Client: The target is the CULT domain of zebrafish cereblon: CTSLCCKQCQDTEITSKNEIFSLSLYGPMAAYVNPHGYVHETLTVYKASNLNLIGRPSTLHSWFPGYAWTIAQCRTCSSHMGWKFSAVKKDLSPPRFWGLTRSALLPTI

The starting design is a 66-residue minibinder: MTIDEFLEIDDPAHKEAARPLAAMVAEIRRRGSLPDISPREFQRVQRLVHEAYQALRRQGLVRFLQ

Backbone model:
């Protein structure tokens, strides 16, 4: 089974292990600190499902230069899942991807 | 976990790997606050967090982040 699901719901499929890719030189899973001083282990994937986007994209304090972030929550239970990252420069690849918080996913890894 | 909790993980190898991060966080707090740093400084902070995190991963200690 390659599915990675919402930890809170257990049954809501968010992504697949087949979608994991490395954007960072430190691999597809790395730790990032937000401006409020919280550390998030964040997994980068090409595609994700069953997420609601909250608010407008913002470049402020983006972990990935050239990408705007938008908060993403589980469609079923509204738990925080991570962010959608959208390229603001036309020559960036991938043009979009998702950063998902490791602690929000099942199975763990 | 907060950055302070991350820096306080009681492991000698992690504390050594995190020393530059700890110094930079202290300097930033002396001058202002974390949300007020420039994009360039923000990316430097991320690089230091990455390096300390990789030290934990190499030792199988990432469970402290859970």
């Amino acid at each position: 089974c390659t599915s990675l699901c919402c930890k809170q719901c257990q049954d809501t499929e968010i992504t697949s292990k087949n979608e994991i890719f490395s954007l960072s030189l430190y691999g597809p899973m790395a730790a990032y600190v937000n401006p409020h001083g919280y550390v998030h282990e964040t997994l980068t994937v090409y595609k994700a499902s069953n997420l609601n986007l909250i608010g407008r994209p913002s470049t402020l304090h983006s972990w990935f230069p050239g990408y705007a972030w938008t908060i993403a929550q589980c469609r079923t239970c509204s738990s925080h899942m991570g962010w959608k990252f959208s390229a603001v420069k036309k020559d960036l690849s991938p043009p979009r991807f998702w950063g998902l918080t490791r602690s929000a996913l099942l199975p763990t890894i | 976990m907060t950055i302070d909790e991350f820096l306080e993980i009681d492991d000698p190898a992690h504390k050594e790997a995190a020393r530059p991060l700890a110094a930079m966080v202290a300097e930033i707090r002396r001058r202002g606050s974390l949300p007020d740093i420039s994009p360039r400084e923000f990316q430097r902070v991320q690089r230091l967090v990455h390096e300390a995190y990789q030290a934990l991963r190499r030792q199988g200690l990432v469970r402290f982040l859970q």

How does it sit?

Consultant: Its third helix lies across the target strand around Ala31 and Val33, reaching the target's loop residues Tyr26 and Trp63. Its N-terminus forms backbone hydrogen bonds with target Gly37 and Val39. All structures and changes in binding here are computed, not measured.

Client: The first candidate combines Ile3Tyr, Tyr53His and Gln66Trp. Ile3 touches target Val33, Gly37 and Val39; Tyr53 meets target Ala30, Ala31 and Glu41; Gln66 makes little contact.

Consultant: This is predicted to be very damaging. Tyr3 and His53 keep the same partners, and Trp66 gains target Ala31, Val39 and Glu41, so the contacts don't explain the loss.

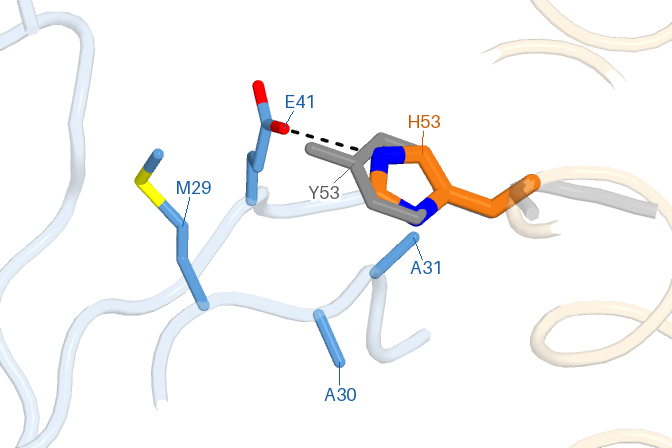
Tyr53His near target Ala30, Ala31 and Glu41, with the old side chain gray, the new one orange and target residues blue. Only one of the repeated predictions is pictured each time, with dashes for its possible hydrogen bonds; some don't hold up in repeat predictions, and the text doesn't count them.

Client: What about Gln46Trp alone? Gln46 hydrogen-bonds to the target's Val33 backbone and rests against its Trp63.

Consultant: Severely damaging, by prediction. The binder can no longer be placed reliably, perhaps because a bulky ring fits poorly where a slim amide sat.

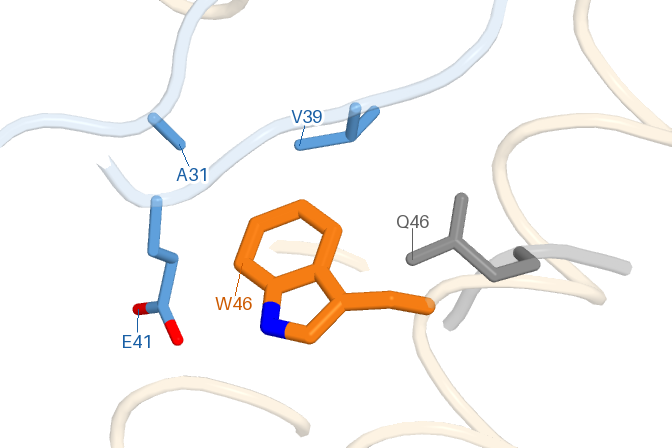
Gln46Trp, with the old binder laid onto the new pose, and target Ala31, Val39 and Glu41.

Client: And Val49Leu, Glu51Arg and Gln66Asn? Val49 touches target Ala31 and Val33, Glu51 leans on target Tyr26, and Gln66 is peripheral.

Consultant: These are predicted to be advantageous, and the candidate becomes the parent sequence for further mutations. Leu49 adds target Tyr32, while Arg51 and Asn66 only graze the target. Leucine's longer reach may help, though no mutation is isolated.

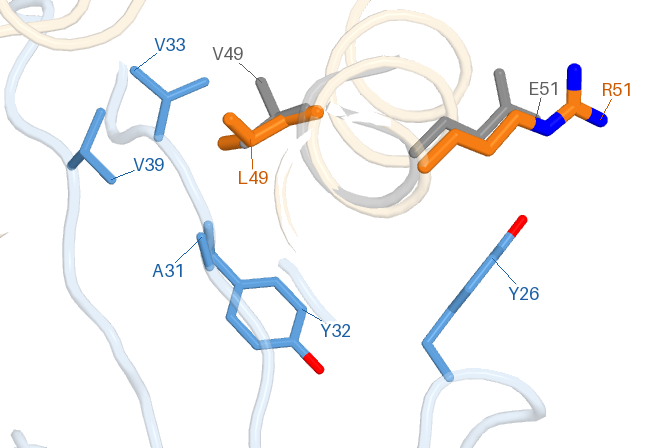
Val49Leu and Glu51Arg with target Tyr26, Ala31, Tyr32 and Val33.

Client: What does Pro35Ala do? Binder Pro35 touches the target's own Pro35, and its backbone hydrogen-bonds to target His61.

Consultant: It is predicted to be advantageous and is carried forward. Ala35 keeps the hydrogen bond but gives up the proline contact. Possibly the loop settles better without a rigid ring; the contacts alone offer no explanation.

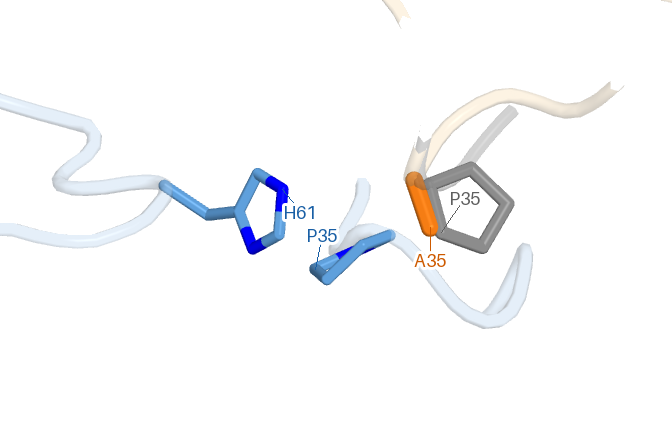
Binder Pro35Ala beside target Pro35 and His61.

Client: Next come Phe42Trp, His50Gln and Leu65Asn. Phe42 touches target Pro35, His61 and Trp63; His50 meets target Tyr26, Ala30, Tyr32 and the Ala31 backbone; Leu65 touches target Glu41.

Consultant: The set is predicted to be tolerated, with no real gain, so the parent sequence stays. Trp42 adds target Asn34 and hydrogen bonds to the target's His61 and Ser62 backbone. Gln50 keeps histidine's partners, and Asn65 loses contact. Gains and losses may cancel.

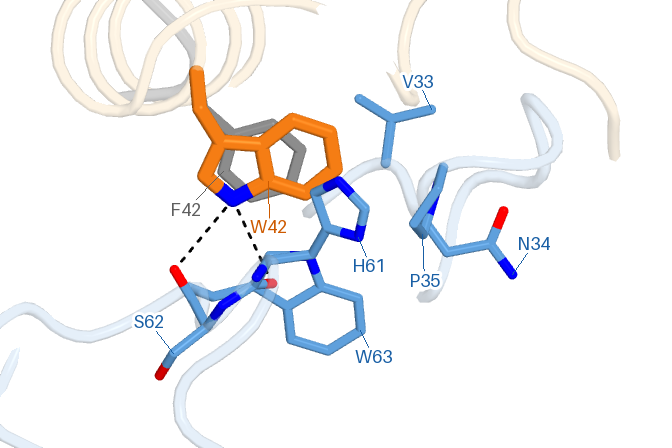
Phe42Trp with target Asn34, Pro35, His61, Ser62 and Trp63.

Client: Suppose Ala35Pro, Leu49Val and Arg51Glu restore the original residues? Ala35 bonds to target His61, Leu49 covers target Ala31 through Val33, and Arg51 brushes target Tyr26.

Consultant: The reversal is predicted to be damaging. Binder Pro35 regains its proline contact, while Val49 loses target Tyr32. This agrees with the earlier gains and suggests that Asn66, still present, cannot account for them alone.

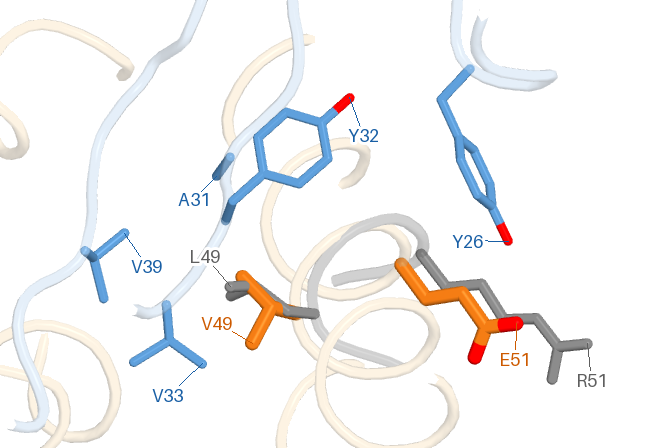
Leu49Val and Arg51Glu with target Tyr26, Ala31, Tyr32 and Val33.

Client: How about Arg29Gln, Phe42Trp and His50Ala? Arg29 has no lasting contact, Phe42 sits against target Pro35, His61 and Trp63, and His50 spans target Tyr26 and the strand around Ala31.

Consultant: The prediction is slightly advantageous, and all three enter the parent sequence. Trp42 again bonds to the target's His61 and Ser62 backbone, Ala50 keeps only target Tyr26, and Gln29 stays off the interface. Tryptophan offers a broader ring and an NH donor, which plausibly suit this loop, but its contribution isn't isolated.

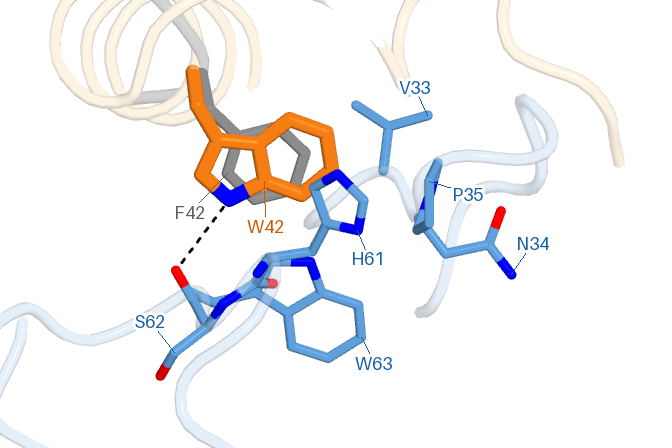
Phe42Trp among target Pro35, His61, Ser62 and Trp63.

Client: What of Met1Phe, Gln46Trp and Arg57Met? Met1 pairs with the target's Val39 backbone, Gln46 meets target Val33 and Trp63, and Arg57 bonds to the target's Ile109 backbone near its like-charged Arg102.

Consultant: Together they are predicted to be very damaging. Phe1 adds packing and Met57 only skims target Met29. Trp46 keeps the Val33 bond and spreads onto target His61 and Ser62, while binder Ala35 and Trp42 lose their bonds to His61. Its bulk may disturb those neighbours.

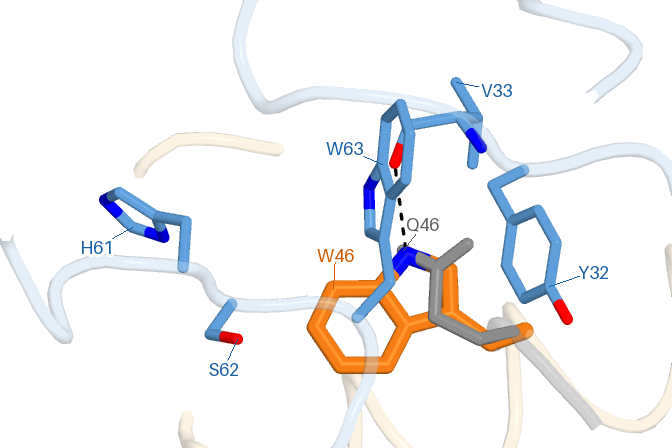
Gln46Trp with target Val33, His61, Ser62 and Trp63.

Client: Another candidate has Gln46Tyr, Arg51Trp and Tyr53Ile. Gln46 bridges target Val33 and Trp63, Arg51 now rests on target Tyr26, and Tyr53 covers target Met29 through Ala31 and hydrogen-bonds to Glu41.

Consultant: It is predicted to be highly damaging. No dependable pose emerges. Another ring at position 46 is a reasonable suspect, as is losing the Tyr53 hydroxyl, but the blame can't be divided.

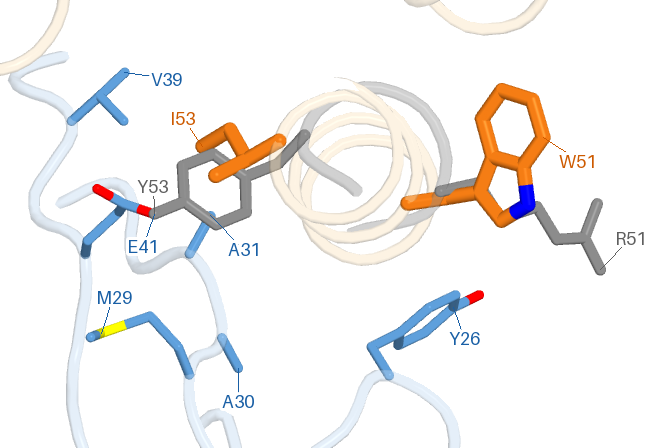
Tyr53Ile and Arg51Trp with target Tyr26, Met29, Ala31 and Glu41.

Client: And Ala50Met, Arg51Phe and Gln54Phe? All three current residues touch target Tyr26, and Gln54 hydrogen-bonds to the target backbone at Tyr26 and Met29.

Consultant: Strongly damaging, the predictions say. Met50 gains target Ala30 and Tyr32, but Phe51 loses contact, Phe54 keeps only its packing, and binder Ile3 loosens. Extra hydrophobic surface may be a poor exchange for the amide's hydrogen bonds.

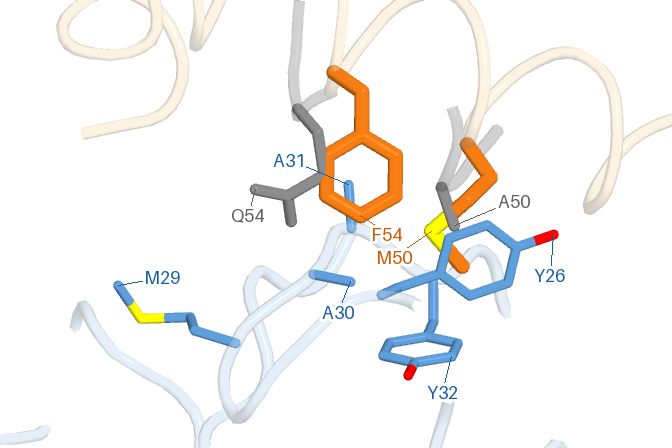
Ala50Met and Gln54Phe with target Tyr26, Met29, Ala30 and Tyr32.

Client: What happens with Leu49Tyr, Ala50Leu and Tyr53Ile? Leu49 lies on target Ala31 through Val33 and Val39, Ala50 on target Tyr26, and Tyr53 between target Met29 and Glu41.

Consultant: The predicted effect is very damaging. The binder adopts a different pose, with all three residues near target Gly37 and Tyr49 bonding to the target's Asn34 backbone. The altered helix face probably no longer fits its original site.

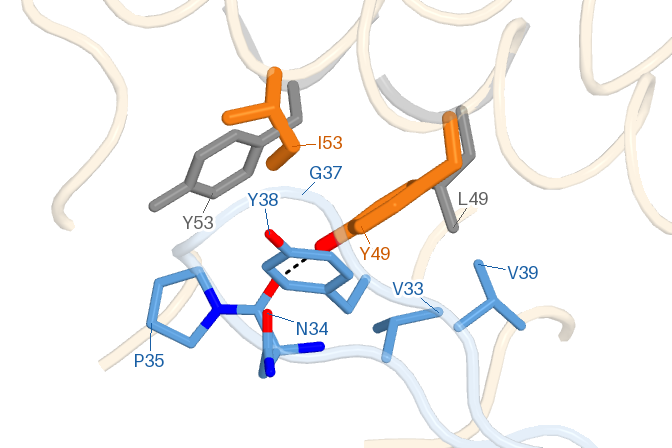
Leu49Tyr and Tyr53Ile, with the old binder laid onto the new pose, near target Val33, Asn34, Gly37 and Val39.

Client: How does Leu65His fare alone? Leu65 rests against target Glu41.

Consultant: It is predicted to be tolerated, with essentially no change, and isn't kept. His65 only brushes target Glu41 and Arg102, suggesting that this tail contact matters little.

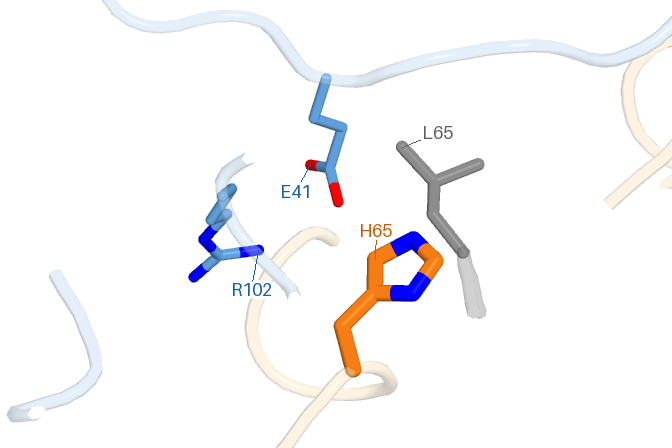
Leu65His, with the old binder laid onto the new pose, near target Glu41 and Arg102.

Client: Consider Leu34Trp, Gln46Met and Gln54Trp. Leu34 touches target Pro35, while the glutamines bond to the target backbone, Gln46 at Val33 and Gln54 at Tyr26 and Met29.

Consultant: This combination is predicted to be severely damaging. Trp34 adds target Val33, Met46 lies against target Tyr32, Val33 and Trp63, and Trp54 stays on target Tyr26. Both glutamines' hydrogen bonds disappear, however, and binder Ala35 and Trp42 lose contacts. Packing apparently fails to compensate.

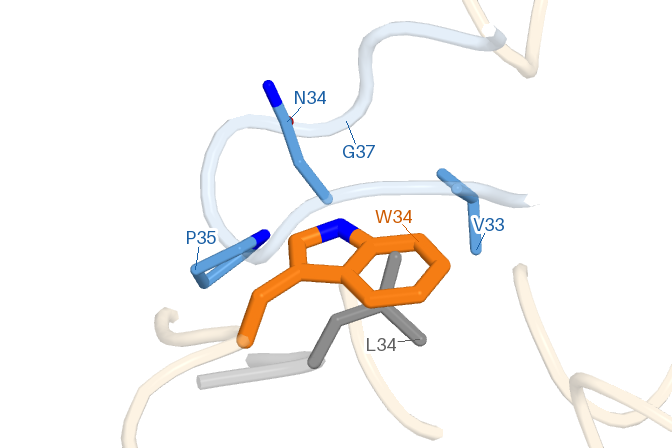
Leu34Trp with target Val33, Asn34, Pro35 and Gly37.

Client: And Gln46Asp by itself, replacing the amide that meets target Val33 and Trp63?

Consultant: It is predicted to be very damaging. Asp46 hardly reaches either partner, and binder Ala35 and Trp42 lose backbone hydrogen bonds involving target His61. Aspartate is shorter, charged and lacks a side-chain donor, so this site seems to need glutamine's particular length and polarity.

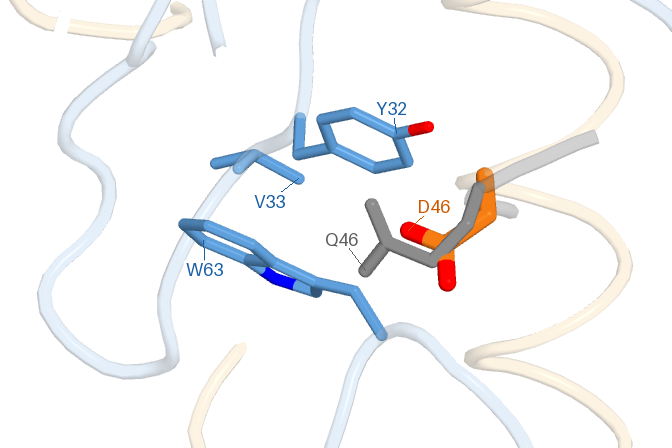
Gln46Asp with target Tyr32, Val33 and Trp63.

Client: Which design comes out best overall?

Consultant: The one carrying Arg29Gln, Pro35Ala, Phe42Trp, Val49Leu, His50Ala, Glu51Arg and Gln66Asn. It has a confidently modelled interface and is predicted to bind far better than the start: MTIDEFLEIDDPAHKEAARPLAAMVAEIQRRGSLADISPREWQRVQRLLARAYQALRRQGLVRFLN

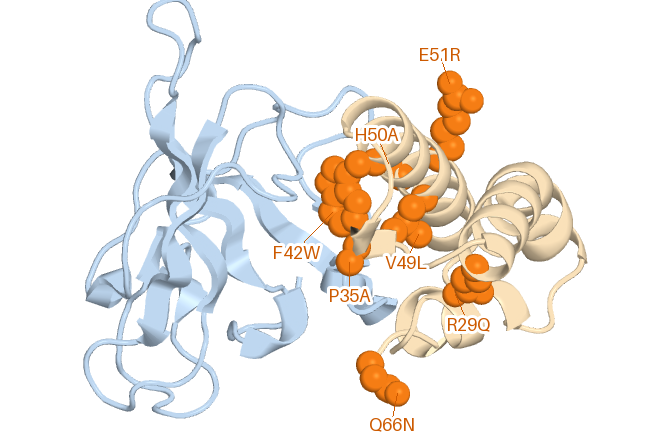
The final complex, with the target pale blue, the binder pale orange and side chains that differ from the start as orange spheres.

Client: So what does this target want from a binder?

Consultant: The predictions favor a helix that combines close packing with hydrogen bonds to the target's exposed backbone, supported by backbone pairing at the binder's N-terminus. Binder Gln46 is the clearest requirement, since every candidate replacing it fares much worse. Alanine is preferred to proline at binder position 35.

On the evidence of combined mutations, they also favor tryptophan at 42 against the target's His61 loop, a medium aliphatic side chain like leucine at 49, and keeping the hydrogen-bonding Tyr53 and Gln54. Position 50 can be small, and 65 appears forgiving. They disfavor rings or aspartate at 46, and loading the helix face with bulky hydrophobic residues at the cost of its hydrogen bonds.